Substitutions in a minibinder against a Bradyrhizobium GGDEF domain-containing protein

The target is a GGDEF domain-containing protein from Bradyrhizobium.

Target sequence, possibly a single domain: MAQTQAQIEELQASADTDFLLGIPNRRGFERELHRAIAYIKRYRASGALVVLDVDRLKPINDAFGHAAGDQVLKAIVAALLAQVRASDVVGRLGGDEFALLLWNLSETDARVKAAALEEAIDRLTFVFDGRTITAGASAGVSVLDTHSEAGRALEAADSAMYVRKALRRHEANS

Starting binder sequence: QPPPMASAPAVDDDGNPFIVIFPESVLERLESEPSVDVGLLRFYRDDDGRLAAMMLDDGTILRLRNNINR

Co-folded model of the target and the binder:
Amino acid sequence: MAQTQAQIEELQASADTDFLLGIPNRRGFERELHRAIAYIKRYRASGALVVLDVDRLKPINDAFGHAAGDQVLKAIVAALLAQVRASDVVGRLGGDEFALLLWNLSETDARVKAAALEEAIDRLTFVFDGRTITAGASAGVSVLDTHSEAGRALEAADSAMYVRKALRRHEANS
Amino acid sequence: QPPPMASAPAVDDDGNPFIVIFPESVLERLESEPSVDVGLLRFYRDDDGRLAAMMLDDGTILRLRNNINR
């Protein structure tokens, strides 16, 4: 029974981690988000959820192959982790989507942090096969409070991210 | 299967930061060759046999910082 429970816990931990990046995958991040909301409700803490979409990853994979794209993803994760505290959580929701769970900040501070996250990714310049390629990111924020629910918070942050992405695309085309 | 890739931070003469992505085989080839060509790029080793710089096809030289990610 103890061995079987430990084996189940190890399999769950592996199932909750992105094998390439070593950060929580969608399942692992959503589990952390549920825990965070329970903590916020119990202790009236403050936090924010950021959903971030990385621009131009598909063209990199198409032009240079997935092994190069994997290095780009690793560099992006390193940049995101440099912007957060050890108590914060960075997860990968999908191929080019990331989420961040940030503690102890106001709505204003969360929006400033989201802009800083975009800037950190925007400043990454990659060189592959003689070509220079810039990354880009669009971030959406949902503030977490005692009324938050994980699914709705994710939807709100995702919607805000898509509005931000549309605005960035319009400005680039202007 | 695509070749395994590595990356390293680098800077140009103006201090602009870059992340260089290259085949891992460059590191092994630099053990026996003073420079290695991959496509339009040339990679150079230092006196200790470590990857130290790369030259782009326009002559731009990027100097590598200490860390290589595999």
């Amino acid at each position: 029974m103890a061995q079987t429970q430990a084996q189940i816990e190890e399999l769950q931990a592996s199932a909750d981690t992105d094998f390439l990046l070593g950060i929580p995958n969608r399942r692992g991040f959503e589990r952390e988000l549920h825990r965070a909301i329970a903590y916020i409700k119990r202790y009236r803490a403050s936090g924010a959820l950021v959903v971030l979409d990385v621009d131009r990853l598909k063209p990199i994979n198409d032009a240079f192959g997935h092994a190069a794209g994997d290095q780009v993803l690793k560099a992006i994760v390193a940049a995101l982790l440099a912007q957060v505290r050890a108590s914060d959580v960075v997860g990968r929701l999908g191929g080019d989507e990331f989420a961040l769970l940030l503690w102890n900040l106001s709505e204003t501070d969360a929006r400033v942090k989201a802009a800083a996250l975009e800037e950190a990714i925007d400043r990454l310049t990659f060189v592959f096969d003689g070509r220079t390629i810039t990354a880009g990111a669009s971030a959406g924020v949902s503030v977490l409070d005692t009324h938050s629910e994980a699914g709705r918070a994710l939807e709100a942050a995702d919607s805000a991210m898509y509005v931000r992405k549309a605005l960035r695309r319009h400005e680039a085309n202007s | 299967q695509p070749p395994p890739m590595a990356s390293a931070p680098a800077v140009d003469d103006d201090g602009n930061p870059f992340i260089v992505i290259f085949p891992e085989s460059v590191l092994e080839r630099l053990e026996s060759e003073p420079s290695v060509d991959v496509g339009l790029l040339r990679f150079y080793r230092d006196d200790d046999g470590r990857l130290a710089a790369m030259m782009l096809d326009d002559g731009t030289i990027l100097r590598l910082r200490n860390n290589i990610n595999r």

All structures and binding effects described here are computed predictions, not measurements.

Trial 1. Is there reason to worry that Ile19Met in the binder might harm binding?

Result: Yes, binding is predicted to worsen. In the binder's second strand, Ile19 forms backbone hydrogen bonds with target Thr125 and Val127 and rests its side chain against target Phe126. With methionine, the binder cannot be placed reliably. Isoleucine's branched, strand-favoring shape may support this pairing better than a flexible chain. The parent sequence, meaning the best design so far, remains the starting one.

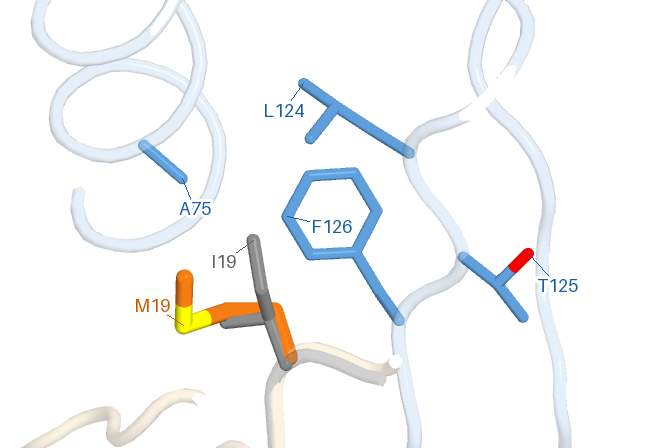
Ile19Met near target Thr125 and Phe126, with the old side chain gray, the new one orange and target residues blue. Only one of the repeated predictions is pictured each time, with dashes for its possible hydrogen bonds; the text goes by what most predictions agree on, which may be fewer bonds.

Trial 2. What is the expected binding outcome of Ala6Asn/Ile19Tyr?

Result: Probably greatly diminished binding. Ala6, in the binder's first strand, only grazes target Gln71, whereas Ile19 pairs with the target strand. The variant has no dependable bound arrangement. Tyrosine may be too bulky beside target Phe126, though the effects of the two substitutions cannot be separated. Neither is kept.

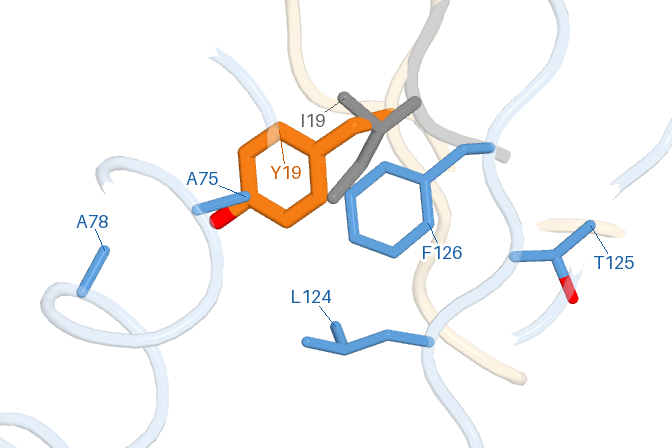
Ile19Tyr with target Ala75, Ala78 and Phe126.

Trial 3. Does the Pro2Glu variant bind the target better or worse than the parent sequence?

Result: Better, by prediction. Pro2, in the binder's opening loop, has no lasting contact with the target. Glutamate lies against target Gly65 and His66 and hydrogen bonds to the backbone of target His66 and Ala67. A helix begins here, and its exposed backbone NH groups plausibly welcome a hydrogen bond acceptor. Pro2Glu is carried forward.

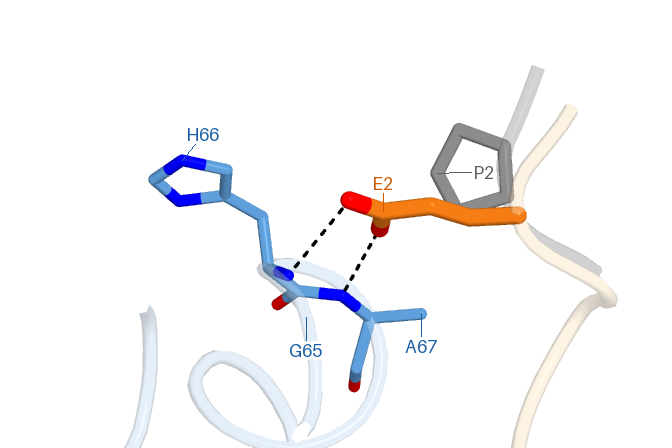
Pro2Glu with target Gly65, His66 and Ala67.

Trial 4. Should we worry that Asn67Asp/Asn69Gln might spoil binding?

Result: No, it is expected to enhance it. Both positions lie in the binder's closing loop. Asn69 only brushes target Gln71, but the longer Gln69 settles against target Lys74, and binder Arg70 gains a backbone hydrogen bond to target Gln71. Binder position 67 makes no persistent contact before or after, although aspartate's charge could act at a distance. Both substitutions join the parent sequence, and the gain belongs to the pair.

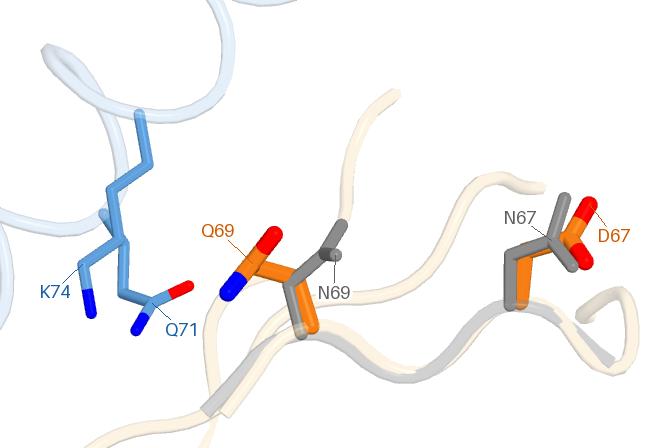
Asn67Asp/Asn69Gln with target Gln71 and Lys74.

Trial 5. What is Ile21Ser expected to do to binding?

Result: Probably weaken it severely. Ile21, in the binder's second strand, bridges Ala68 and Gln71 of the target helix and Phe126 and Phe128 of the target strand, while its backbone pairs with target Val127. No convincing complex emerges with serine, which is probably too small and polar to fill this largely hydrophobic space. Ile21 stays.

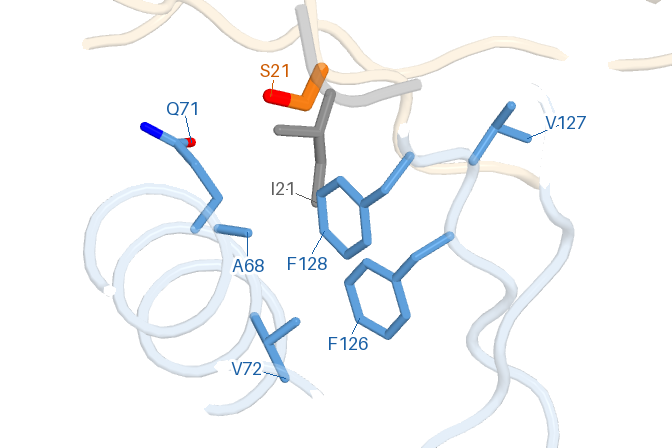
Ile21Ser among target Ala68, Gln71, Phe126 and Phe128.

Trial 6. Is binding better or worse with Glu2Gln than with the parent sequence?

Result: Neither; predicted binding looks about equal. Glutamine stays at the start of the target helix, hydrogen bonding to the backbone of Phe64, Ala67 and Ala68 and touching Gly65 and Ala67. Elsewhere, binder Leu62 loses contact with target Val127. A neutral amide serving about as well suggests that hydrogen bonding matters more here than negative charge. The parent sequence keeps Glu2.

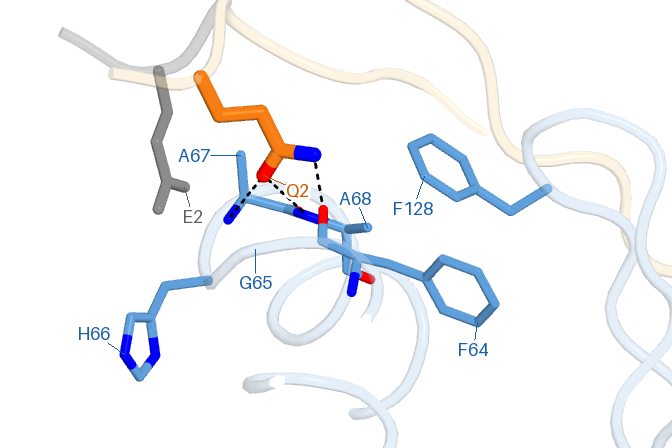
Glu2Gln beside target residues Phe64 through Ala68.

Trial 7. Could Glu2Lys be a threat to binding?

Result: Yes, binding is predicted to weaken. Glutamate's contacts with target Gly65, His66 and Ala67 disappear, and lysine finds no stable replacement. Unlike glutamate and glutamine, its side chain cannot accept hydrogen bonds, and its positive charge probably suits the start of a helix poorly. The substitution is dropped.

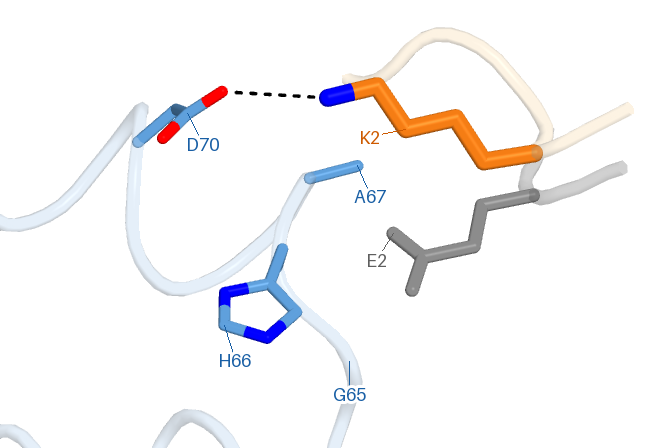
Glu2Lys with target Gly65, His66, Ala67 and Asp70.

Trial 8. What binding outcome is expected from Phe18Arg?

Result: Probably diminished binding. Phe18, in the binder's second strand, covers target Thr125 and Val127. Arginine touches the same residues, while binder Arg70 loses its backbone hydrogen bond to target Gln71. The local contacts do not explain the decline, though an aromatic ring may cover this surface better than a flexible, charged chain. Phe18 stays.

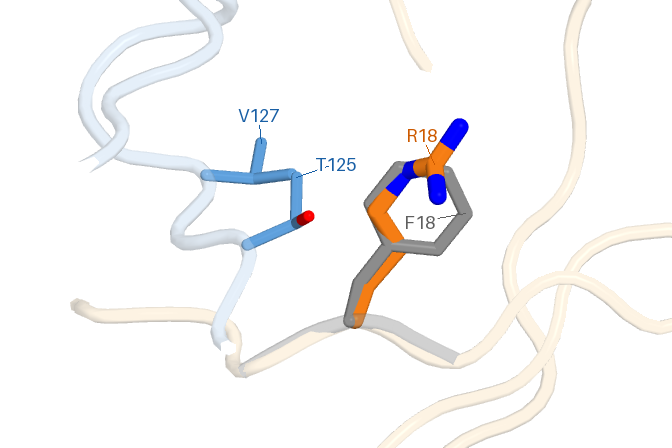
Phe18Arg with target Thr125 and Val127.

Trial 9. Compared with the parent sequence, does Glu2Phe/Phe18Tyr bind better or worse?

Result: Worse, as modelled. Binder Phe2 leans on target Phe64 and Gly65 but lacks glutamate's hydrogen bonds to the helix. Binder Tyr18 preserves the contacts with target Thr125 and Val127, while binder Leu62 parts from that valine. The missing hydrogen bonds are a plausible cause, but tyrosine's added hydroxyl could also contribute. Neither substitution is retained.

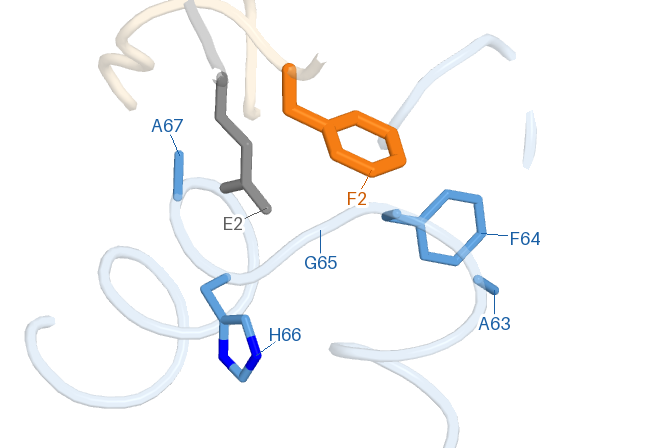
Glu2Phe with target Phe64, Gly65, His66 and Ala67.

Trial 10. Is Ile19Lys cause for concern about binding?

Result: Yes, binding is predicted to worsen sharply. Where isoleucine supports the strand pairing and touches target Phe126, lysine leaves the binder without a reliable placement. A charge is probably costly beside that aromatic ring. Since uncharged methionine also falls short, the position seems to need a particular shape as well as hydrophobicity. Ile19 stays.

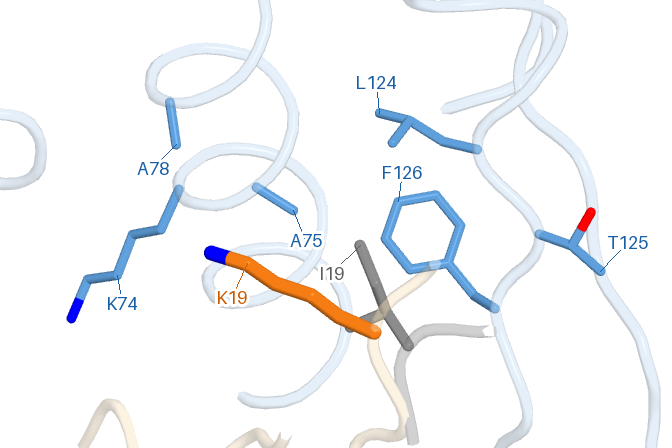
Ile19Lys overlaid on the parent's bound position, near target Lys74, Ala75 and Phe126.

Trial 11. What is the expected effect of Gln69Asp on binding?

Result: Probably reduced binding. Gln69 in the binder's closing loop rests against target Lys74, but aspartate only skims that residue and target Gln71. Binder Arg70 also loses its backbone hydrogen bond to target Gln71. Although a negative charge near lysine looks attractive, reach seems to matter more, which fits the faint contact of the similarly short original asparagine. Gln69 is kept.

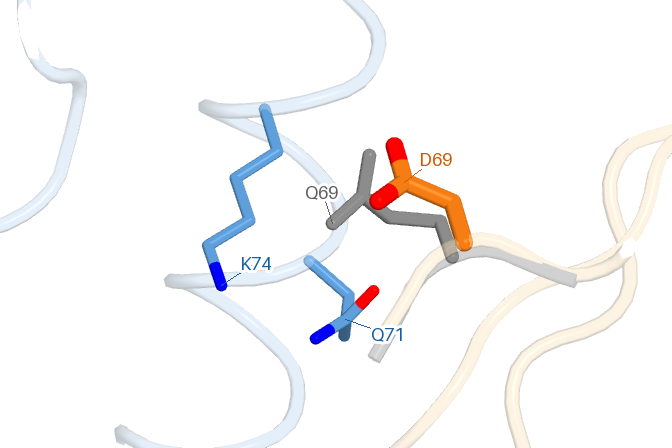
Gln69Asp with target Gln71 and Lys74.

Trial 12. With Ile21Glu/Arg70Leu, does the binder hold the target more or less tightly than the parent sequence does?

Result: Far less tightly, by prediction. In the parent, Ile21 sits between the target's helix and strand, and the terminal Arg70 makes backbone hydrogen bonds to target Gln71 and Lys74. The variant yields no trustworthy complex. Placing a carboxylate by target Phe126 and Phe128 is a likely penalty, in line with Ile21Ser, but the share due to Arg70Leu is unknown. Both are discarded.

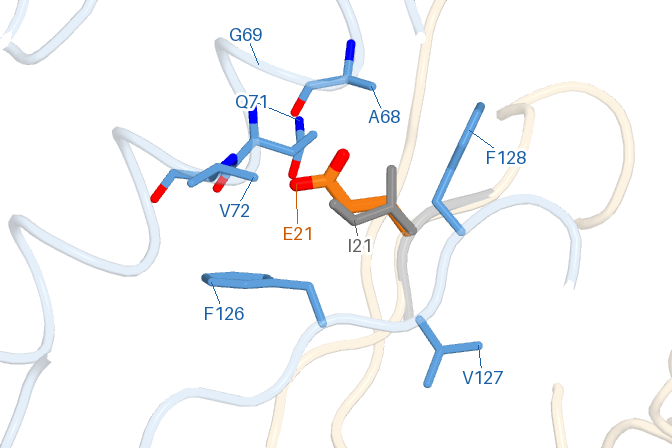
Ile21Glu overlaid on the parent's bound position, among target Ala68, Gln71, Phe126 and Phe128.

Trial 13. Should we fear that Glu2Lys/Ile21Arg might damage binding?

Result: Yes, a large loss of binding is predicted. The substitutions replace both the binder's hydrogen bond acceptor at the start of the target helix and its hydrophobic bridge between helix and strand, and the bound position becomes uncertain. Glu2Lys alone is less harmful, so Ile21Arg appears to add damage, perhaps through both length and charge. The parent sequence is unchanged.

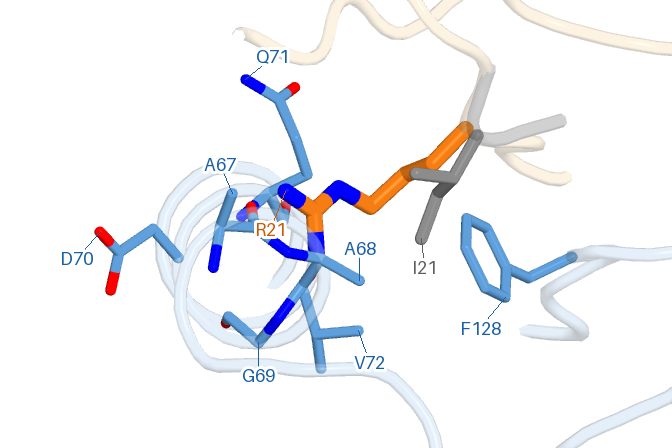
Ile21Arg overlaid on the parent's bound position, near target Ala68, Gln71, Val72 and Phe128.

Trial 14. What is the expected binding outcome of Met55Phe?

Result: Probably improved binding. Met55, in the binder's fifth strand, has no regular contact with the target, whereas phenylalanine lies against target Val127 and Gly130. Binder Leu40 gains a backbone-to-backbone hydrogen bond with target Asp129, and binder Leu41 trades its contact with that aspartate for target Val127. The rigid ring probably fits over the valine and the space beside glycine, helping its neighbors settle against the target loop. Met55Phe is carried forward.

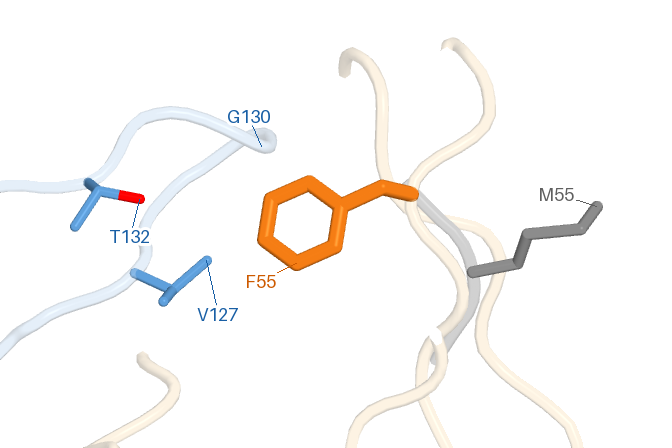
Met55Phe with target Val127, Gly130 and Thr132.

Trial 15. Is binding better or worse when the parent sequence takes Leu62Phe?

Result: Worse, as computed. Leu62, in the binder's sixth strand, touches target Val127. Phenylalanine fails to hold that contact, and binder Leu41 loses the same valine. A larger hydrophobic residue does not always pack better, and another ring may crowd the cluster that now includes binder Phe55. Leu62 stays.

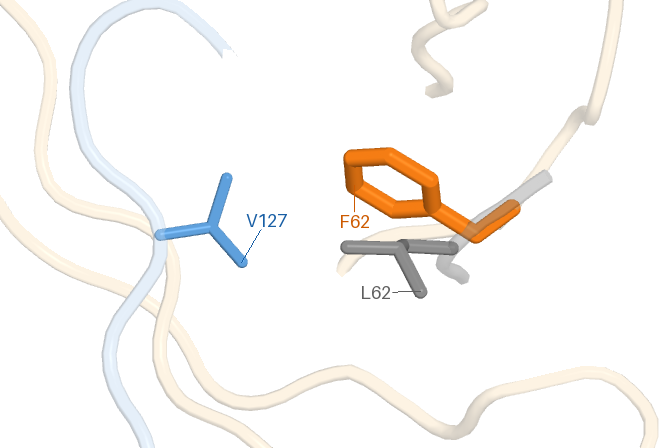
Leu62Phe with target Val127.

Trial 16. Is there a risk that Phe18Thr/Leu41Thr undermines binding?

Result: Yes, binding is predicted to fall steeply. Binder Thr18 touches and hydrogen bonds to target Thr125, and binder Pro17 adds a backbone hydrogen bond there. However, neither new threonine retains the contact with target Val127, and Thr41, in the binder's fourth strand, scarcely reaches target Gly130. Binder Phe55 also loses target Val127 and Gly130, and binder Leu40 loses its bond to target Asp129. The new polar contacts apparently cannot repay the lost hydrophobic packing, though neither substitution can be blamed alone. Both are dropped.

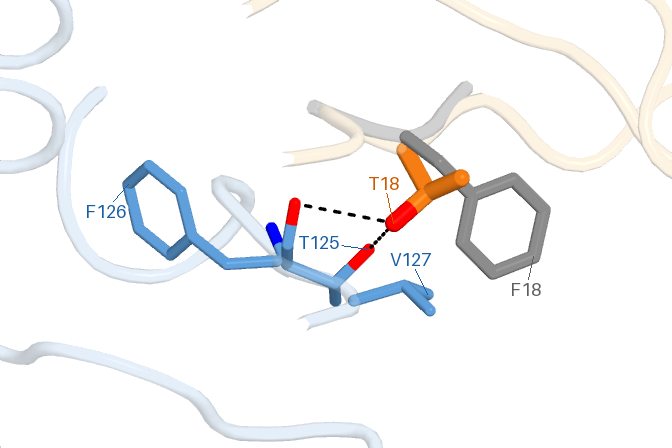
Phe18Thr with target Thr125, Phe126 and Val127.

Trial 17. How is Ala6Trp expected to affect binding?

Result: Binding is probably diminished. At this position in the binder's first strand, tryptophan only grazes target Gln71, just as alanine does, while binder Gln69 loses its contact with target Lys74. The large ring may disturb the binder's closing loop, but the contacts do not show how. Ala6 stays.

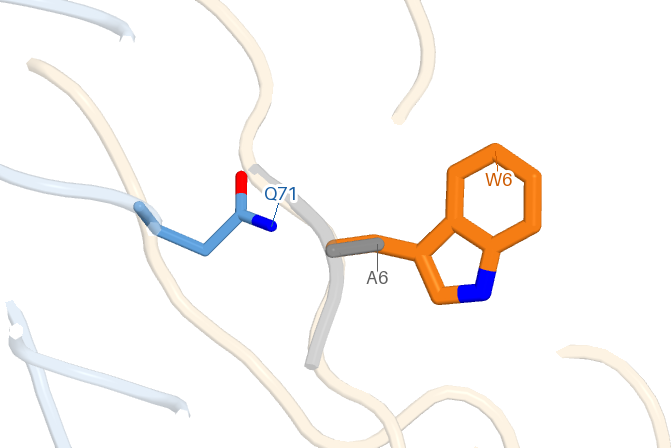
Ala6Trp with target Gln71.

The best design overall comes from trial 14 and carries Pro2Glu/Met55Phe/Asn67Asp/Asn69Gln. It is predicted to bind far better than the starting design, and its interface is modelled with confidence.

Final binder sequence: QEPPMASAPAVDDDGNPFIVIFPESVLERLESEPSVDVGLLRFYRDDDGRLAAMFLDDGTILRLRNDIQR

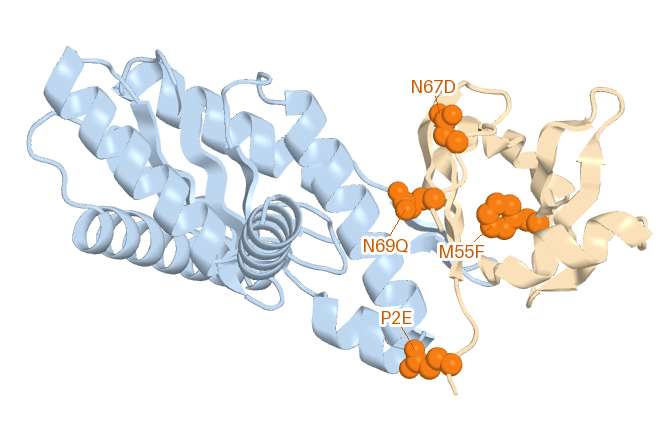
The whole final complex, with the target pale blue, the binder pale orange and the side chains that differ from the start as orange spheres.

The predictions favor a binder that pairs its backbone with the target strand at Thr125 and Val127, using isoleucine at binder positions 19 and 21 to meet target Phe126, Phe128 and the adjacent helix. Around target Val127 and Gly130, they favor a fitted hydrophobic cluster of binder Phe18, Leu41, Phe55 and Leu62, with binder Leu40 bonding to the backbone of target Asp129.

Along the target helix, they favor a hydrogen bond acceptor, glutamate or glutamine, at binder position 2, and glutamine's reach at binder position 69. Binder Met5, Ser7 and Arg70 also hydrogen bond to target Gln71, although no trial isolates their side chain needs.

On the binder, the predictions argue against polar or charged replacements at positions 19 and 21, even methionine at 19, lysine at 2, arginine at 18 and aspartate at 69. They also discourage extra aromatic bulk at 6 or 62, and trading the hydrophobic cluster for polar contacts.